# Antibody Fv designs against UPF0346 protein SAMN02745116_01507

The target is UPF0346 protein SAMN02745116_01507, from Bacilli: MGRSFYHYLMSERNPKGHTTASVLANLVDKDISFPKHSEEYEEVSSYLELEGYLPSMSLFDEVWAEYLEKNK

The starting Fv is: VH: EVQLVQSGAEVKKPGASVKVSCKASGYDFDFDFIHWVRQAPGQGLEWIGYILPILDAATYRRKFQGRVTMTADTSTSTVYMELSSLRSEDTAVYYCARRKSGYTHFDYWGQGTLVTVSS VL: DVQVTQSPSSLSASVGDRVTITCRSSQSIYYSDRKRDRSWYLHKPGKAPQLLIYEASNRASGVPDRFSGSGSGTDFTLTISSLQPEDFATYYCQQRRRTTYTFGQGTKVEIK

Modelled complex:
Amino acid sequence: MGRSFYHYLMSERNPKGHTTASVLANLVDKDISFPKHSEEYEEVSSYLELEGYLPSMSLFDEVWAEYLEKNK
Amino acid sequence: EVQLVQSGAEVKKPGASVKVSCKASGYDFDFDFIHWVRQAPGQGLEWIGYILPILDAATYRRKFQGRVTMTADTSTSTVYMELSSLRSEDTAVYYCARRKSGYTHFDYWGQGTLVTVSS
Amino acid sequence: DVQVTQSPSSLSASVGDRVTITCRSSQSIYYSDRKRDRSWYLHKPGKAPQLLIYEASNRASGVPDRFSGSGSGTDFTLTISSLQPEDFATYYCQQRRRTTYTFGQGTKVEIK
């Protein structure tokens, strides 16, 4: 079973949530250009680094690790 | 109505620190960004960095790395910028400014805080 | 790190003149600079900066239509089609790359 990272994020979306995943999900939800079908770390990380809405990419790496753990 | 209200002017000696506050109202403080920008006398605008309040996470212009710290208090909708090891060239008006999530421009600005560093 | 250079550094013009200010970002082999990452600000002494143009060509709310922005590649421009007395100010462009925001050095516009 493989979900894209976008679909994982949307499952973590929570307007009351303060987790890094729920915050990133909220930011990404507003981004129509986000690569919604990607399962590839390099594609998503390069995109987010270019877009620069996270102050640090370590925040993204935290969420990516959660995605890998739960997407199995 | 979006408002950013900053703390009052400060006079400091070289080597001291200053902490400027920026209190936000009229929007969802947690998920929008606060930038800090300064202008020294006779100089242009200089970007310092920004913070995402909900995560208390910031990034800084390389020039200020190690001397600046930004923090957020979501319970009071307030951001703080602390600049340490002050020098005379840090004399400037310091502005906070909002960047709405999804955008790259600063649409609302605080009134500015004059920080004077003199011996 | 990106360098953003404005030209001219200052200018004097008469009411009614057409004024053009140009910003140029340093070239990069890692970035294609985007219109969405470009903005223009007006700054008068004793006041906070004011957004004029965002995403290279969109006027901010309440900004008169004599102000327009355009540009491609590393160059982008602000044009004031008919200069008014209230347009005496310093104008700043801004370029974003990743998490870094850089202002041009400013263009002081003086009314003759």
């Amino acid at each position: 079973m493989g979900r894209s990272f976008y679909h994982y994020l949307m499952s973590e979306r929570n307007p009351k949530g303060h987790t890094t995943a729920s915050v990133l999900a909220n930011l990404v939800d507003k981004d129509i250009s986000f690569p919604k079908h990607s399962e590839e770390y390099e594609e998503v990380s390069s995109y987010l680094e270019l877009e620069g809405y996270l102050p640090s990419m370590s925040l993204f790496d935290e969420v990516w690790a959660e995605y890998l753990e739960k997407n199995k | 109505e979006v408002q950013l209200v900053q703390s009052g002017a400060e006079v400091k000696k070289p080597g001291a620190s200053v902490k400027v506050s920026c209190k936000a109202s009229g929007y969802d403080f947690d998920f929008d960004f606060i930038h800090w920008v300064r202008q020294a006398p006779g100089q242009g605008l200089e970007w310092i960095g920004y913070i995402l309040p909900i995560l208390d996470a910031a990034t800084y212009r390389r020039k200020f790395q190690g001397r600046v710290t930004m923090t957020a208090d979501t319970s009071t909708s307030t951001v703080y910028m602390e600049l340490s090891s002050l020098r005379s060239e840090d004399t400037a008006v310091y502005y906070c400014a909002r960047r709405k999530s999804g955008y790259t421009h600063f649409d609302y600005w605080g009134q500015g805080t004059l920080v004077t560093v003199s011996s | 790190d990106v360098q953003v250079t404005q030209s001219p550094s200052s200018l004097s013009a008469s009411v009614g003149d057409r004024v053009t200010i140009t910003c140029r970002s340093s070239q990069s082999i890692y970035y294609s600079d985007r219109k969405r990452d470009r903005s223009w600000y007006l700054h008068k002494p004793g006041k906070a900066p004011q957004l004029l143009i965002y995403e290279a060509s969109n006027r901010a709310s309440g900004v008169p239509d004599r102000f327009s922005g355009s540009g491609s590649g590393t160059d982008f421009t602000l044009t004031i089609s008919s200069l008014q007395p209230e347009d005496f100010a310093t104008y700043y462009c801004q370029q974003r790359r990743r998490t870094t925001y850089t202002f041009g050095q400013g263009t002081k516009v003086e009314i003759k």

HC and LC mark the antibody's heavy and light chains, each numbered sequentially; residues without either label belong to the target. Every structure here is modeled, and every statement about binding is a prediction drawn from the modeled interface, not a measurement.

The site spans two stretches of the target. One runs from a loop around His18 into a helix bearing Thr20 and Val23, where HC Ile54 and HC Leu55 rest. The other runs from helical Glu49, Leu50 and Glu51 into a loop containing Gly52 and Pro55. LC arginines pair with the glutamates, while CDR-H2 gathers around Pro55.

## HC I54F

With HC I54F in CDR-H2, the design ranks far lower than the start. HC Ile54 lies against His18 and Val23, where the target's loop meets its helix. The phenylalanine variant cannot be placed reliably on the target, so its contacts are unknown. A rigid aromatic ring may simply need more room than this spot offers.

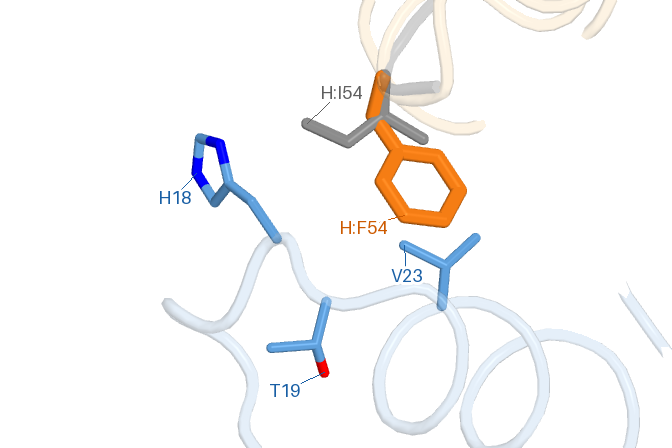
HC I54F is laid onto the earlier design's pose, with the old side chain gray, the new one orange, and target residues His18, Thr19 and Val23 blue. The close-ups each come from a single predicted structure, whose polar contacts are dashed; a bond that most other predictions lack is treated as absent in the text.

## HC T59Y and LC T99W

Pairing HC T59Y in CDR-H2 with LC T99W in CDR-L3 reduces predicted binding. HC Tyr59 touches Pro55 as the threonine does. LC Trp99 keeps Gly52 and Pro55, reaches Glu49 and Met57, and hydrogen-bonds to the Leu54 backbone. However, HC Tyr50 loses its hydrogen bond to the Gly52 backbone. The added bulk may disturb the fit around this loop, though neither edit can be blamed individually.

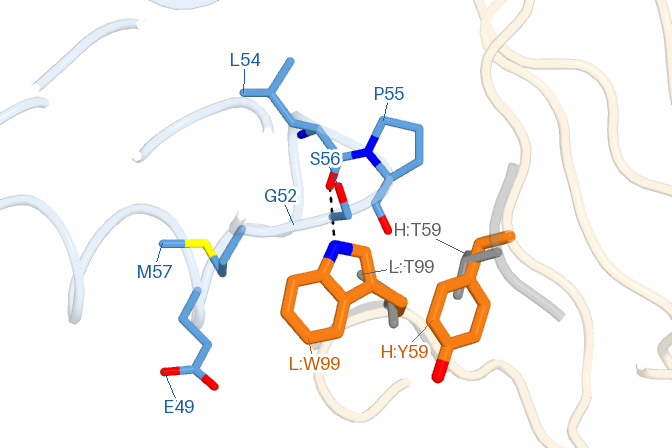
LC T99W and HC T59Y are shown with Glu49, Gly52, Leu54, Pro55, Ser56 and Met57.

## HC L52I

HC L52I, in CDR-H2, underperforms the start in silico. Both isomers lean on Pro55, but with isoleucine the nearby HC Ala57 no longer does. Moving the branch closer to the backbone plausibly changes how CDR-H2 settles around the proline ring.

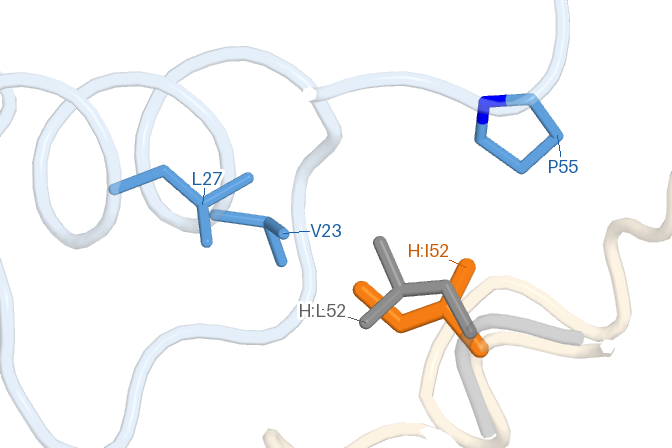
HC L52I appears beside Val23, Leu27 and Pro55.

## HC I54L

Computed binding goes down sharply with HC I54L. In place of isoleucine's contacts with His18 and Val23, there is no dependable bound arrangement to inspect. Leucine is about as large and as hydrophobic as isoleucine, so shape is the likely cause: this position seems to prefer branching at the beta carbon, next to the backbone.

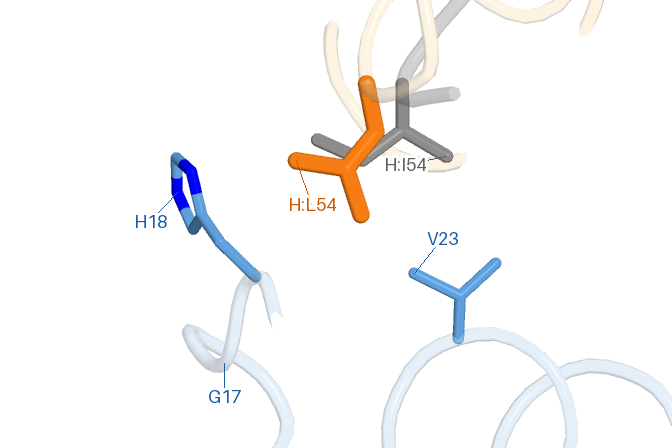
HC I54L is drawn with Gly17, His18 and Val23.

## LC R96A

The design carrying LC R96A in CDR-L3 is predicted to bind far worse. LC Arg96 lies along Glu51 and hydrogen-bonds to its backbone. Alanine has neither the reach nor a side-chain donor to do the same, which probably explains why no convincing complex emerges. The start remains the best design so far.

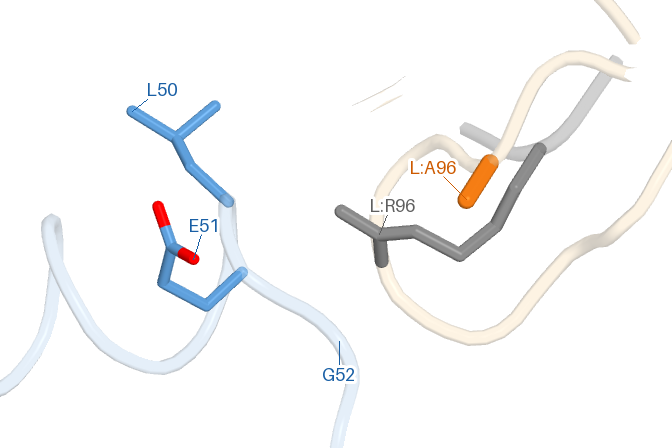
LC R96A is shown near Leu50, Glu51 and Gly52.

## HC D30T and LC R98K

Together, HC D30T in CDR-H1 and LC R98K in CDR-L3 improve predicted binding. LC Lys98 preserves the arginine's packing and salt bridge with Glu49 and also touches Leu50. HC position 30 makes no lasting contact as either aspartate or threonine. The gain could come from the lysine's fit or from removing a negative charge against an acidic target, but this design cannot separate the two. Both edits are carried forward.

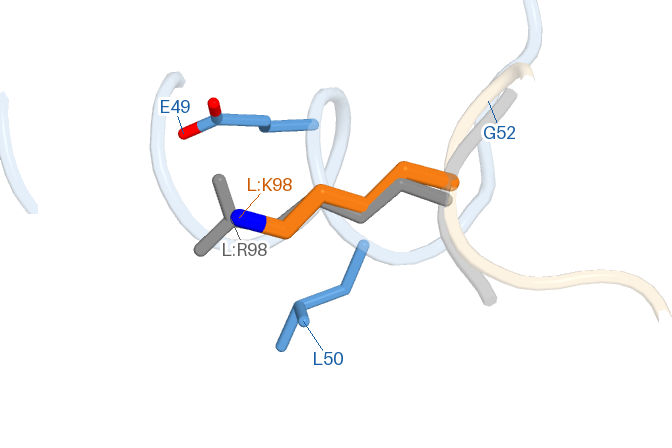
LC R98K appears with Glu49, Leu50 and Gly52.

## HC I54V

Adding HC I54V gives a design that outperforms the best design so far in silico. Valine retains the contacts with His18 and Val23, and HC Phe31 now meets His18 as well. Valine keeps isoleucine's beta branch with one carbon fewer, which may let the target's loop settle closer to CDR-H1. The edit is kept.

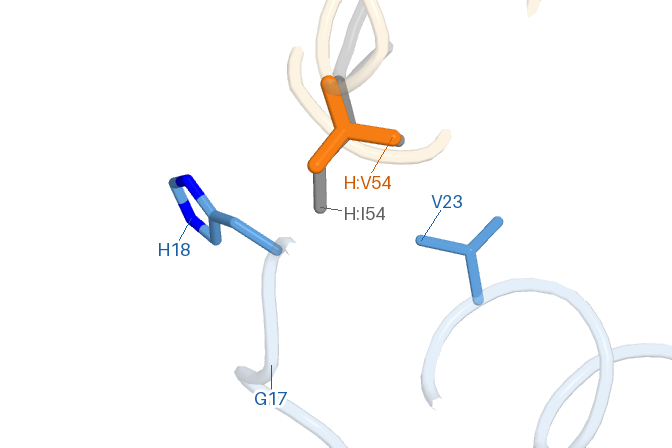
HC I54V is shown beside Gly17, His18 and Val23.

## HC V54F

HC V54F greatly reduces predicted binding. Valine's fit against His18 and Val23 gives way to a complex too uncertain to interpret. Phenylalanine fares as poorly here as in the starting background, supporting the idea that this position needs a compact, beta-branched side chain. HC Val54 stays.

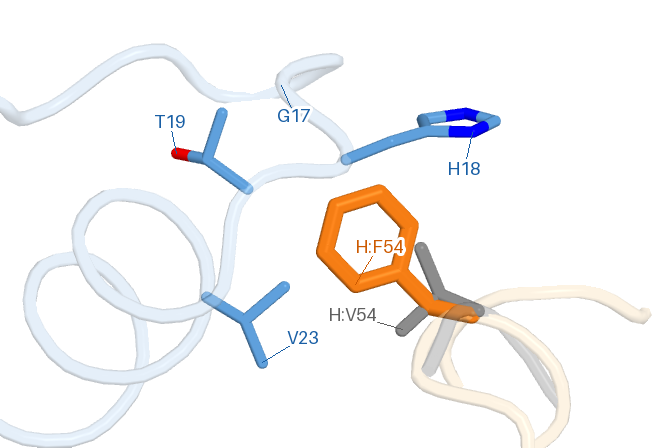
HC V54F is laid onto the earlier design's pose, next to Gly17, His18, Thr19 and Val23.

## HC G102I

With HC G102I in CDR-H3, computed binding goes up. Glycine has no stable contact with the target, whereas isoleucine reaches Leu27, Lys30, Asp31 and Tyr53. Elsewhere, HC Phe33 gains Pro55, HC Leu55 gains Leu59, and HC Tyr50 recovers the hydrogen bond to the Gly52 backbone seen at the start.

An aliphatic side chain suits the leucine, the tyrosine ring and the lysine's hydrocarbon stem, and it probably fills a gap between the site's two stretches. This becomes the best design so far.

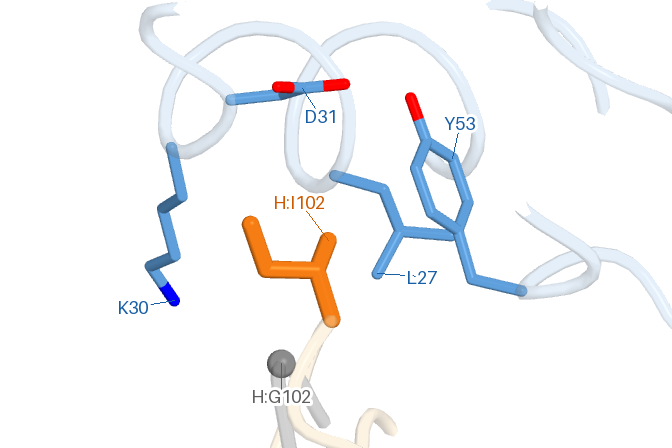
HC G102I is drawn among Leu27, Lys30, Asp31 and Tyr53.

## HC F31S

HC F31S in CDR-H1 leaves predicted binding essentially unchanged. The phenylalanine rests on Lys16 and His18, while serine makes no consistent contact. HC Phe33 and HC Ala57 also lose touch with Pro55. The contacts do not explain why these losses cost so little. With nothing gained, HC Phe31 is retained.

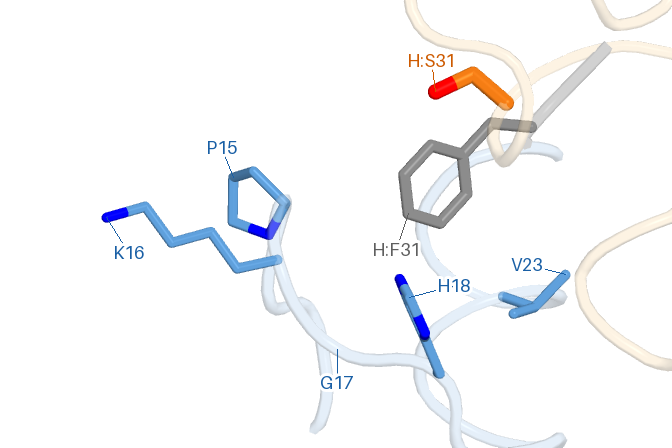
HC F31S is shown with Pro15, Lys16, Gly17, His18 and Val23.

## HC F31S and LC K98R

Combining HC F31S with LC K98R yields a design that ranks about level with the best design so far. Serine again gives up Lys16 and His18, and the same Pro55 contacts disappear. LC Arg98 lies against Glu49 and forms a salt bridge just as lysine does, suggesting that either basic residue serves. Neither edit is carried forward.

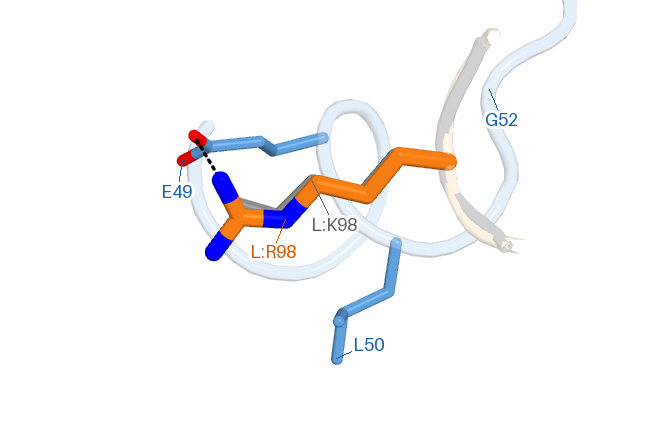
LC K98R appears beside Glu49, Leu50 and Gly52.

## HC T30N

Computed binding holds roughly steady with HC T30N. Threonine and asparagine both only graze His18. HC Phe31 picks up Gly17, while LC Thr99 slips off Pro55. HC position 30 seems peripheral enough to accept either small, neutral polar residue, and the threonine stays.

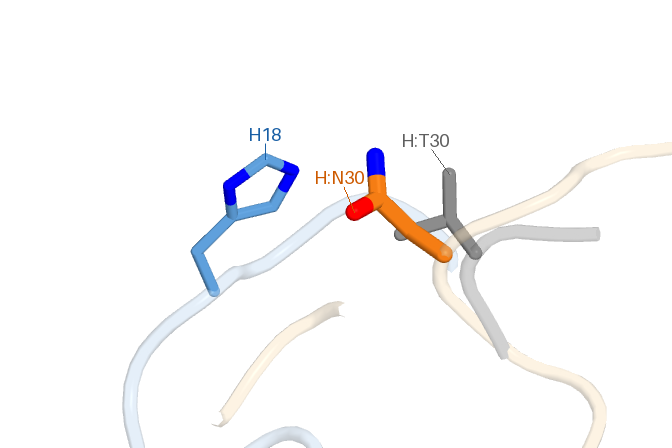
HC T30N is drawn next to His18.

## HC I102W and LC R96Y

The design with HC I102W and LC R96Y underperforms by a wide margin in silico. HC Trp102 still touches Lys30, Asp31 and Tyr53 but misses Leu27. LC Tyr96 rests on Gly52, giving up the arginine's packing against Glu51 and its hydrogen bonds to the Leu50 and Glu51 backbone.

The effects spread across the interface. HC Tyr50 moves its backbone hydrogen bond from Gly52 to Pro55, and HC Thr59 also bonds to the Pro55 backbone. HC Phe33 loses Leu27, and HC Leu55 loses Leu59. The result for LC R96A makes the missing arginine a likely contributor, but tryptophan's bulk may matter too. Both edits are dropped.

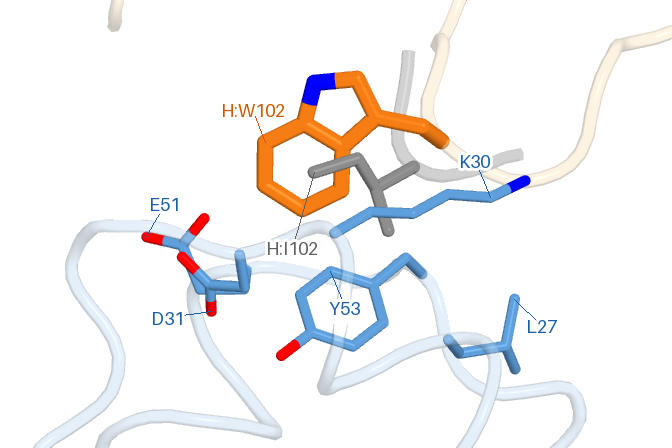
HC I102W is shown with Leu27, Lys30, Asp31, Glu51 and Tyr53.

## HC F31Y

The HC F31Y design is predicted to bind about as well as the best design so far. Tyrosine stays against Lys16, trades packing on His18 for a hydrogen bond to it, and bonds to the backbone of Lys16 and Gly17. These bonds may do little more than replace ones the loop would make with water. Like the serine result, this suggests that the position contributes little, and the edit is not kept.

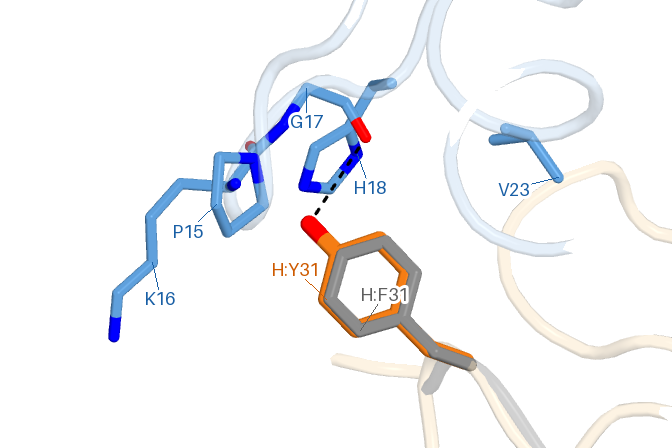
HC F31Y appears alongside Pro15, Lys16, Gly17, His18 and Val23.

## LC K98R

On its own, LC K98R makes no clear difference to predicted binding. Here the arginine lies against Leu50 and lacks the lysine's packing and salt bridge with Glu49. Arginine thus ranks similarly with or without that bridge, so the pairing may be dispensable. The result also hints that HC D30T matters more in the earlier joint gain, although that edit is never tested alone. LC Lys98 remains.

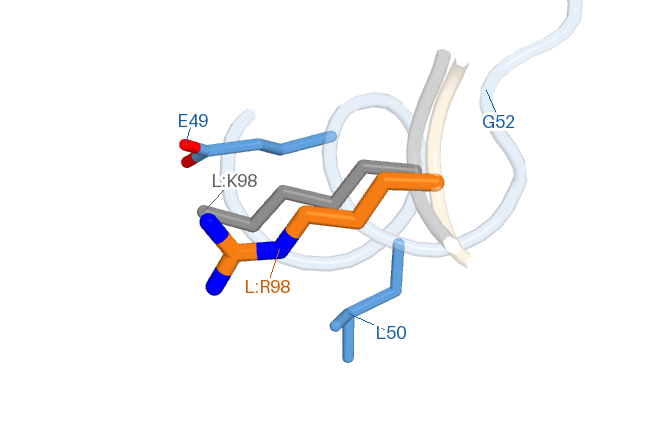
LC K98R is drawn with Glu49, Leu50 and Gly52.

## HC F31S and HC S101P

When HC F31S is joined by HC S101P in CDR-H3, the design ranks lower. HC Ser31 again lets go of Lys16 and His18. HC Pro101 presses against Leu27 and Lys30, which HC Ser101 only brushes, but its neighbor HC Ile102 loses Leu27 and Tyr53. Since HC F31S alone is neutral, the proline is the likelier cause, perhaps because its constrained backbone pulls the isoleucine out of place. Neither edit is kept.

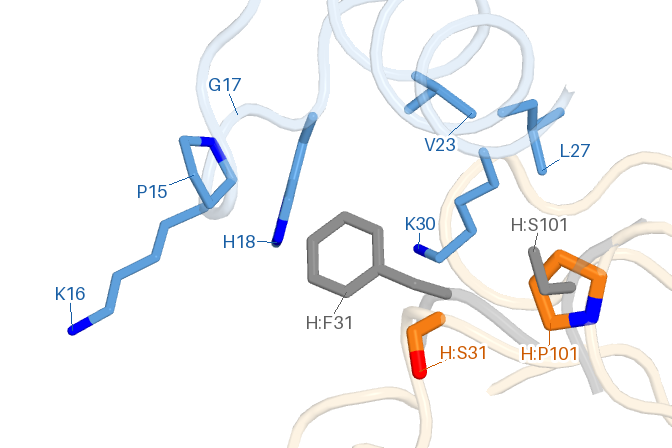
HC F31S and HC S101P are shown with Pro15, Lys16, Gly17, His18, Val23, Leu27 and Lys30.

## HC D30T, HC I54V, HC G102I and LC R98K together

The best design overall carries these four edits and is predicted to bind far better than the start, with a confidently modeled interface.

Its sequence is: VH: EVQLVQSGAEVKKPGASVKVSCKASGYDFTFDFIHWVRQAPGQGLEWIGYILPVLDAATYRRKFQGRVTMTADTSTSTVYMELSSLRSEDTAVYYCARRKSIYTHFDYWGQGTLVTVSS VL: DVQVTQSPSSLSASVGDRVTITCRSSQSIYYSDRKRDRSWYLHKPGKAPQLLIYEASNRASGVPDRFSGSGSGTDFTLTISSLQPEDFATYYCQQRRKTTYTFGQGTKVEIK

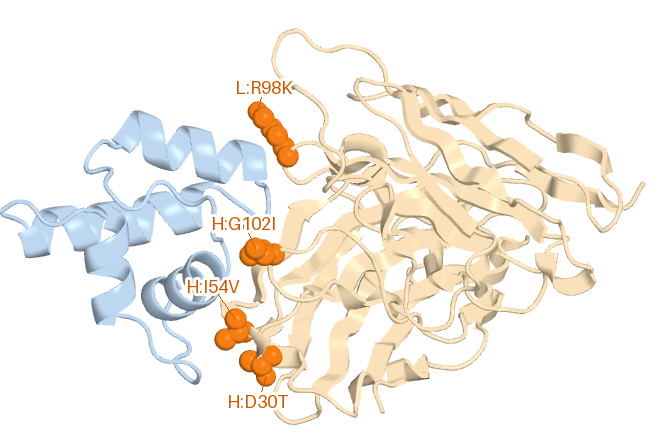
The whole final complex shows the target in pale blue and the Fv in pale orange, with side chains that differ from the start as orange spheres.

## What this target wants from a binder

The predictions favor closely fitted aliphatic side chains along the target's Val23 and Leu27 helix. HC position 54 does best with valine against His18 and Val23, tolerates isoleucine, and ranks far lower with leucine or phenylalanine. At HC position 102, isoleucine is favored over glycine and spans Leu27, Lys30, Asp31 and Tyr53.

Along the stretch from Glu49 to Pro55, the favored designs combine packing with hydrogen bonds to the target's backbone. LC Arg96 supplies a long donor for Leu50 and Glu51, and HC Tyr50 bonds to Gly52 and Leu54. HC Leu52, preferred over isoleucine, helps enclose Pro55. LC Arg34 pairs with Glu51, and either lysine or arginine suits LC position 98 near Glu49. HC positions 30 and 31 accept all the neutral residues tried.

The predictions argue against replacing LC Arg96 and, less firmly because the edits come in pairs, against proline at HC 101, tryptophan at HC 102, or large aromatics at HC 59 and LC 99 together. Added contacts appear to help predicted binding only when the surrounding fit survives.